Minibinder design against a Hyphomicrobiales LEA-2 protein

The target was the late embryogenesis abundant protein LEA-2 subgroup domain-containing protein from Hyphomicrobiales.

Target sequence: MNGFYAGYFAGGAGNGLAMFVIADGKISGADMAGVSFDGAFGEDEEGKLTGTVSVQVPPGVTVVQGVTAPAQGLTYEVPFVFPMKFDKEPFLELRTPLGNVNVRLQKVRELP

Starting minibinder sequence: MSIRERIEKRLDELSKKYPNAQQEPVEDLMEKVYKKALKMGIDPKEIEEAVIEIAEEFFENFEEFEEALLQ

This is the structural model for those sequences.
């Protein structure tokens, strides 16, 4: 699963494009609007990937859920549980504090 | 040459194939992800190739994602 991924987001108010890197249980990335993503995960007892991504939204940026970050910016955490072959799913649903987001993750490059 | 300059050059070549794509938001994204991946200890050459490959993927699918590119 280590690699670089294209991310395609769909929320209630719009769509987004992102780039992610996954290595050794860590996730990092950003989207076209300047939102940052940083997280970590592990394998749970059921063989699923369970973790949390911290999302940092710059001031004035509107996320795909339709929320605009205030002058101090906005940071929130998204817990997730993904199947092991998450990049083979047509989309995955994320329930975020700001609203639901559908995401498609497509591996573009493997890492050794 | 700096990573930003390398990204700009490669993306300029790519944009000739996709004239409707807007480059600056993609350049900002590529540079940001490159720096994050460096902090994770990933080989700089692997990172550069990866962000270019993702950018090409975005441009190939431009019509589906033009709303996001205009943000």
């Amino acid at each position: 699963m280590n690699g670089f991924y294209a991310g395609y987001f769909a929320g209630g108010a719009g769509n987004g494009l992102a780039m992610f890197v996954i290595a050794d249980g860590k996730i990092s990335g950003a989207d076209m609007a300047g939102v940052s993503f940083d997280g970590a995960f592990g394998e749970d007892e059921e063989g699923k990937l369970t973790g949390t991504v911290s999302v940092q939204v710059p001031p004035g940026v509107t996320v795909v859920q339709g929320v605009t970050a205030p002058a101090q910016g906005l940071t929130y955490e998204v817990p997730f549980v993904f199947p092991m072959k998450f990049d083979k799913e047509p989309f995955l649903e994320l329930r975020t504090p700001l609203g639901n987001v559908n995401v498609r993750l497509q591996k573009v490059r493997e890492l050794p | 040459m700096s990573i930003r300059e390398r990204i700009e050059k490669r993306l300029d070549e790519l944009s000739k194939k996709y004239p409707n794509a807007q480059q600056e938001p993609v350049e900002d994204l590529m540079e940001k992800v490159y720096k994050k991946a460096l902090k994770m200890g990933i080989d700089p050459k692997e990172i550069e190739e990866a962000v270019i490959e993702i950018a090409e993927e975005f441009f190939e699918n431009f019509e589906e994602f033009e709303e996001a590119l205009l943000q």

Binding was never measured; every structure and outcome described here is a computational prediction.

In the first round, Met40Arg gave a binder predicted to be about as effective as the starting design, which remained the incumbent. On the binder's second helix, Met40 had lain against target Val21, Ala23, Lys26 and Ser28. Arginine gave up Val21 but hydrogen-bonded to Ser28 and the backbone of Ala23 and Lys26, apparently an even trade of nonpolar contact for polar bonds.

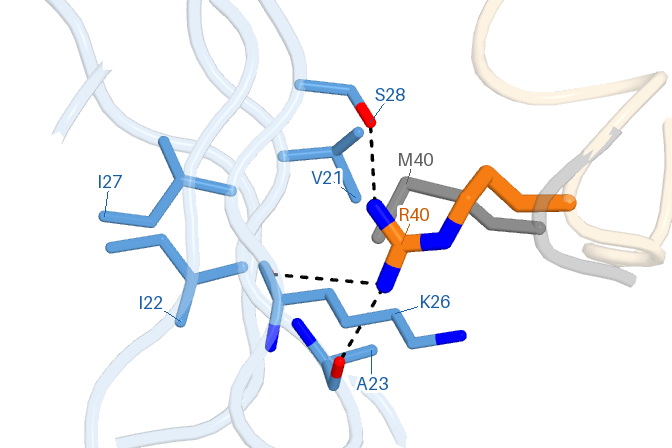
Met40Arg, old side chain gray and new orange, with target Val21, Ala23, Lys26 and Ser28 in blue. The close-ups each come from a single predicted structure, whose polar contacts are dashed; the text counts only contacts that most of the models share.

The Asn61Met variant of round two was predicted to gain affinity, and it became the incumbent. Asn61, on the binder's third helix, had only grazed target Tyr8, whereas methionine settled against both Tyr8 and Leu17. Binder Phe62 also took over from Phe65 against Leu17. A flexible, nonpolar side chain probably suited this hydrophobic patch better than a short amide.

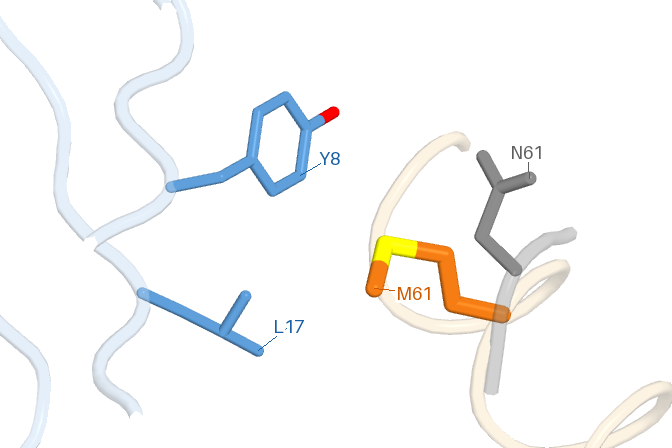
Asn61Met beside target Tyr8 and Leu17.

Judged against the incumbent, Met61Asn with Phe62Tyr diminished predicted binding in round three. Met61 had covered target Tyr8 and Leu17, and Phe62 had met Leu17 and Met32. Neither replacement held a steady contact. Undoing the previous gain plausibly cost something, but the tyrosine's share could not be separated.

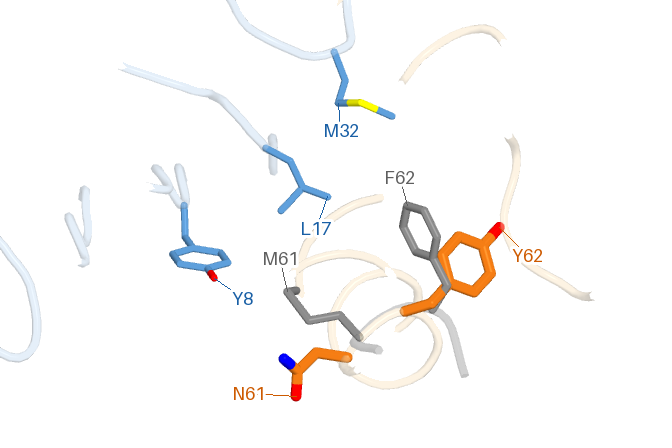
Met61Asn and Phe62Tyr near target Tyr8, Leu17 and Met32.

Following Met30Phe and Met40Gln in round four, the modelled complex showed impaired binding. Phenylalanine kept the methionine's contact with target Met19. Glutamine exchanged contacts with target Val21, Ala23 and Lys26 for a hydrogen bond to Ser28, perhaps too little compensation, though either edit could have been responsible.

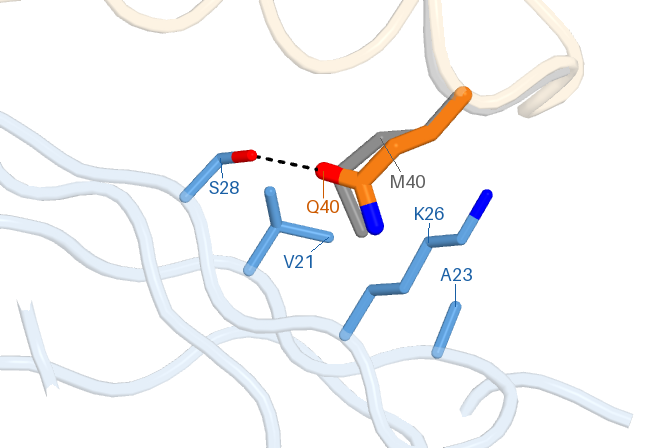
Met40Gln with target Val21, Ala23, Lys26 and Ser28.

In round five, Phe58Thr with Phe62Tyr made a far weaker predicted binder. The Phe58 ring had spanned target Tyr8, Leu17, Ala18 and Met19; threonine only brushed Leu17 and Met19. Tyr62 kept target Leu17 but lost Met32. The pair probably left the hydrophobic face of the target's strands poorly covered.

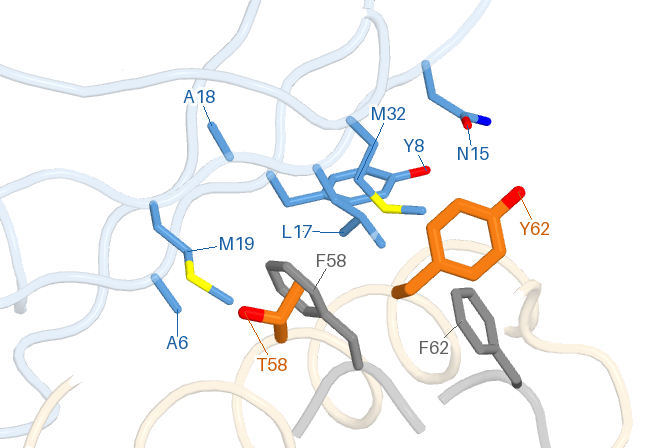
Phe58Thr and Phe62Tyr with target Tyr8, Leu17, Met19 and Met32.

Round six's variant, Met30Ala with Phe58Leu, was expected to keep roughly the incumbent's affinity, and was not carried forward. Alanine still reached target Met19, and leucine retained Leu17 and Met19 while giving up Tyr8 and Ala18. This suggested that a sizeable aliphatic side chain could stand in for the ring at binder position 58.

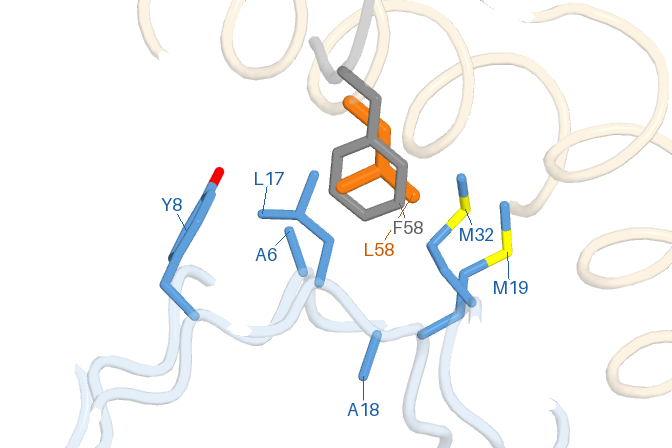
Phe58Leu beside target Tyr8, Leu17, Ala18 and Met19.

Against the incumbent, Leu29Ala with Phe58Thr greatly diminished computed binding in round seven. Shortening Leu29 preserved contact with target Met19 and Met32 but not Ala30 or Asp31. Threonine lost all of the ring's partners and met only target Met32. Both designs containing Thr58 had now fared very badly, which cast suspicion on it without isolating it.

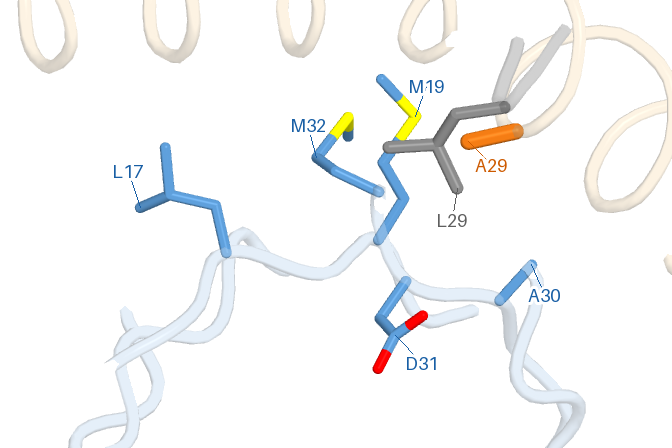
Leu29Ala with target Met19, Ala30, Asp31 and Met32.

After Lys32Ser and Ile54Met in round eight, the complex showed severely impaired predicted binding. Lys32 had rested on target Ala30 and hydrogen-bonded to Ser36 and the Gly34 backbone; serine made neither bond and hardly reached Ala30. Met54 kept target Met19 and Val108 but traded Ala6 for Phe4 and Tyr5. Lost polar bonds, altered packing or both could have explained the drop.

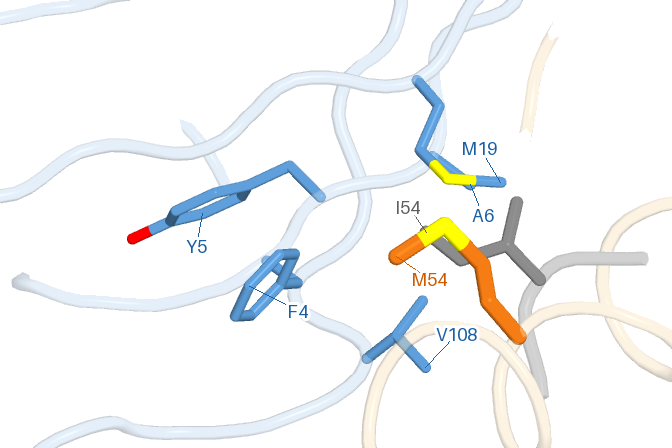
Ile54Met among target Phe4, Tyr5, Ala6, Met19 and Val108.

Round nine's Phe58Arg was predicted to be a much weaker binder. Of the ring's contacts with target Tyr8, Leu17, Ala18 and Met19, arginine kept only Leu17, and binder Met61 slipped off that leucine. This lone edit showed that position 58 mattered, probably because a charged group made a poor cover for a nonpolar surface.

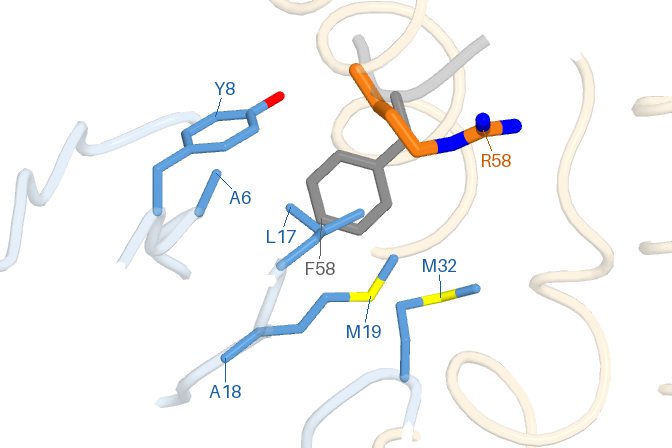
Phe58Arg near target Tyr8, Leu17, Ala18 and Met19.

In round ten, the Met30Ala and Ala50Gly variant gained predicted affinity and became the incumbent, with Met61 retained. Binder Ala30 still met target Met19. Ala50 had sat against target Phe4 and Arg109, which glycine only skimmed, while binder Val33 picked up target Gly29 and Ala30. Smaller side chains may have let the helices seat better, but the contacts did not clearly explain the gain or assign it to either edit.

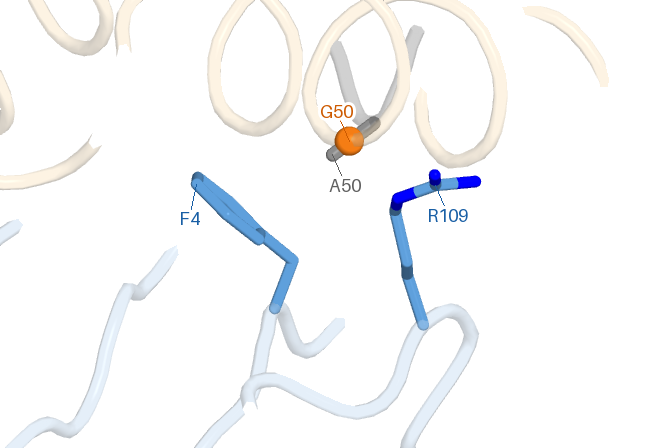
Ala50Gly beside target Phe4 and Arg109.

Compared with this incumbent, Lys36Ser with Ile54Phe sharply diminished modelled binding in round eleven. Serine kept the lysine's hydrogen bond to target Ser28 but lost its salt bridge with Asp38 and its packing along Ser28 and Gly29. Phe54 left target Phe4, Tyr5 and Val108 for Leu17 and Ala18. Both the missing charge and the bulkier ring were plausible causes.

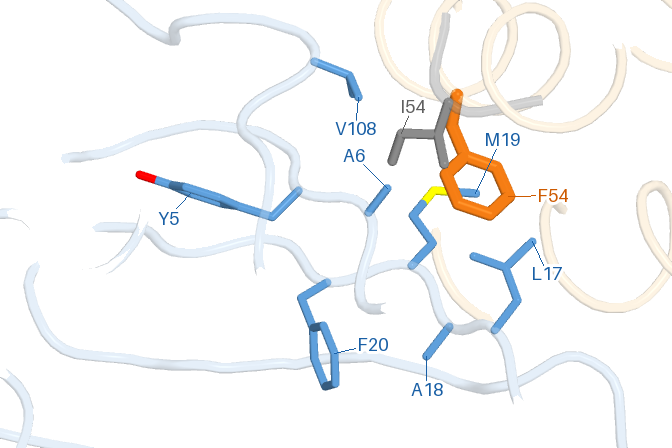
Ile54Phe with target Ala6, Leu17, Ala18, Met19 and Val108.

With Glu49Gly in round twelve, predicted binding was essentially unchanged, and the incumbent stayed. Glu49 had leaned on target Arg109 without forming a salt bridge, and glycine scarcely reached it. That contact seemed dispensable, perhaps because binder Glu46 and Glu53 already paired with the arginine's charge.

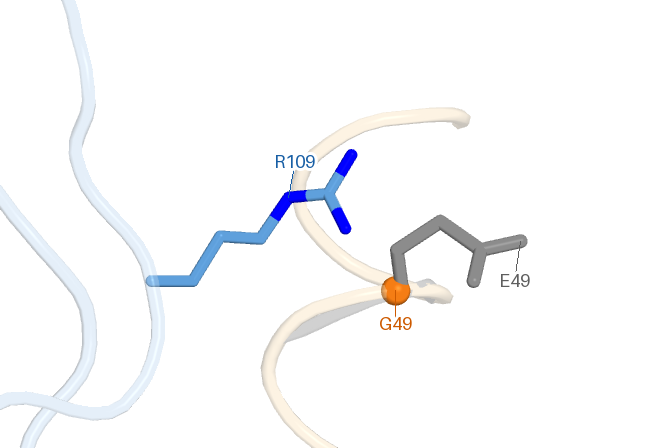
Glu49Gly next to target Arg109.

Gly50Tyr, in round thirteen, gave a far weaker binder in the prediction. Where glycine had made only glancing contact, tyrosine lay against target Phe4, Arg109 and Leu111 and hydrogen-bonded to the Glu110 backbone. However, binder Ala30, Val33 and Ile42 lost target Met19, Gly29 and Ala23, respectively. The ring probably acted as a wedge, gaining local contacts at the expense of the wider fit.

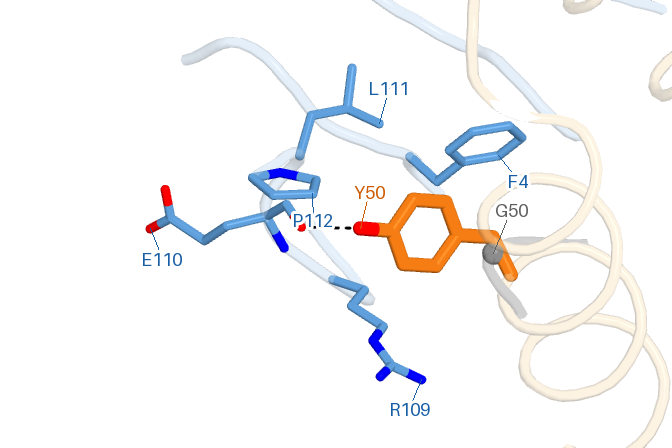
Gly50Tyr with target Phe4, Arg109, Glu110 and Leu111.

The Ile47Val and Phe62Ile variant of round fourteen was expected to lose a great deal of affinity. Ile47 had rested on target Phe4 and Phe62 on target Leu17, and both smaller replacements only grazed those partners. Binder Pro25 and Val26 also came away from target Met32. Hydrophobic packing apparently loosened at both ends of the third helix, though neither edit was tested alone.

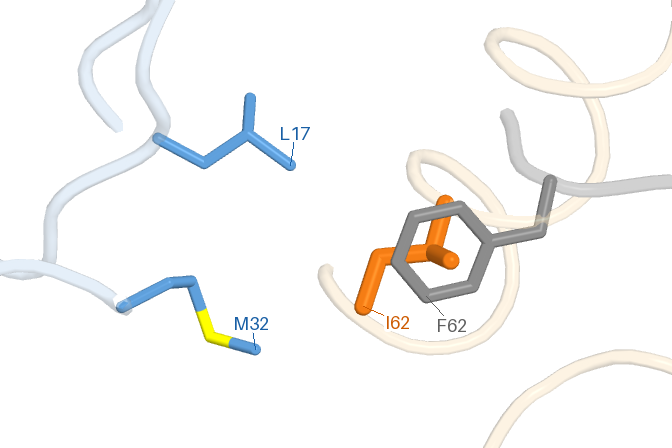
Phe62Ile near target Leu17 and Met32.

Relative to the incumbent, round fifteen's Leu29Phe greatly reduced predicted binding. Leucine had fitted among target Ala18, Met19, Ala30, Asp31 and Met32. Phenylalanine lost both alanines, and binder Val26 lost target Met32. The rigid ring was probably too bulky for this site.

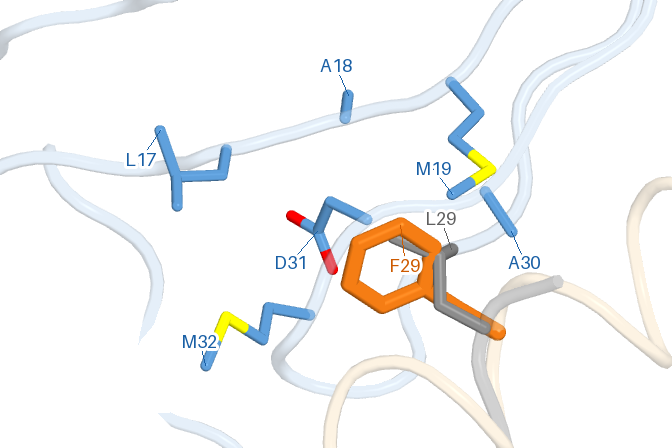
Leu29Phe among target Ala18, Met19, Ala30, Asp31 and Met32.

Following Leu29Ala and Phe65Leu in round sixteen, computed binding was about the same, and the incumbent was kept. Ala29 held target Met19 and Ala30 while releasing Ala18, Asp31 and Met32; binder position 65 made no lasting contact before or after. Position 29 thus seemed to tolerate shrinking better than growth, which pointed further toward Thr58 as the trouble in round seven.

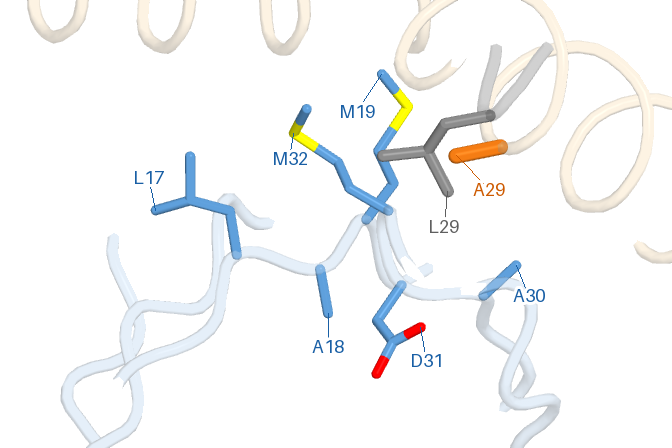
Leu29Ala beside target Ala18, Met19, Ala30, Asp31 and Met32.

In round seventeen, Ile54Lys with Glu57Leu was predicted to make a far weaker binder. Lysine kept target Phe4, Met19 and Val108 but lost Tyr5 and Ala6, and leucine could not replace the glutamate's hydrogen bond to target Gln106. A charge among nonpolar residues was probably costly, although the lost bond may also have contributed.

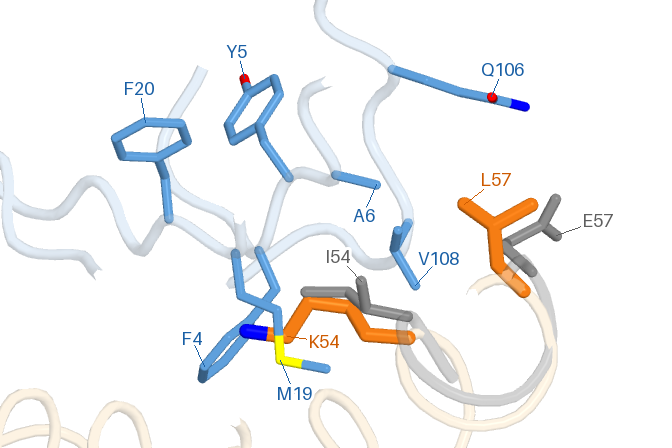
Ile54Lys and Glu57Leu with target Phe4, Ala6, Met19, Gln106 and Val108.

The best design overall came from round ten. It carried Met30Ala, Ala50Gly and Asn61Met, had a confidently modelled interface, and was predicted to bind far better than the start.

Final sequence: MSIRERIEKRLDELSKKYPNAQQEPVEDLAEKVYKKALKMGIDPKEIEEGVIEIAEEFFEMFEEFEEALLQ

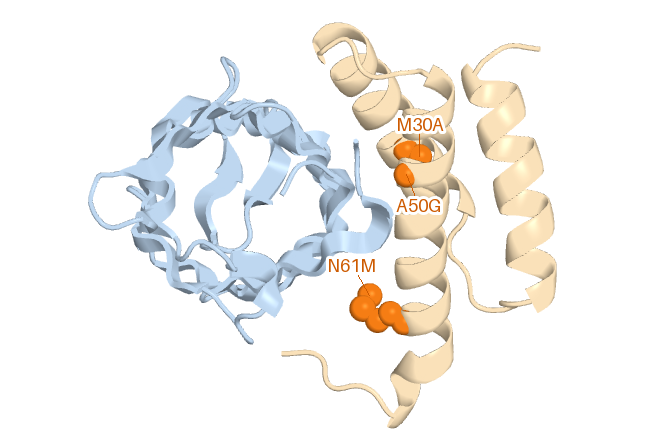
The final complex, target pale blue and binder pale orange, with side chains that differ from the start as orange spheres.

The predictions favored a binder that laid two helices across the target's strands, with nonpolar side chains covering target Phe4, Tyr8, Leu17 and Met19. At the center were binder Ile54 and a large hydrophobic residue at 58, either phenylalanine or, alongside Ala30, leucine. Met61 extended that cover, and Ile47 and Phe62 appeared worth keeping. Small residues at 30 and 50 were favored as a pair, position 29 accepted leucine or alanine, and position 40 took methionine or arginine.

Around this core, the favored design kept binder Lys32 bonded to target Gly34 and Ser36, Lys36 paired with target Asp38, Glu46 and Glu53 with target Arg109, and Glu57 with target Gln106, though none was tested alone. The predictions argued against aromatic bulk at binder positions 29 and 50 and arginine at 58 and, from paired edits only, against threonine at 58, replacing Ile54 or shortening either lysine.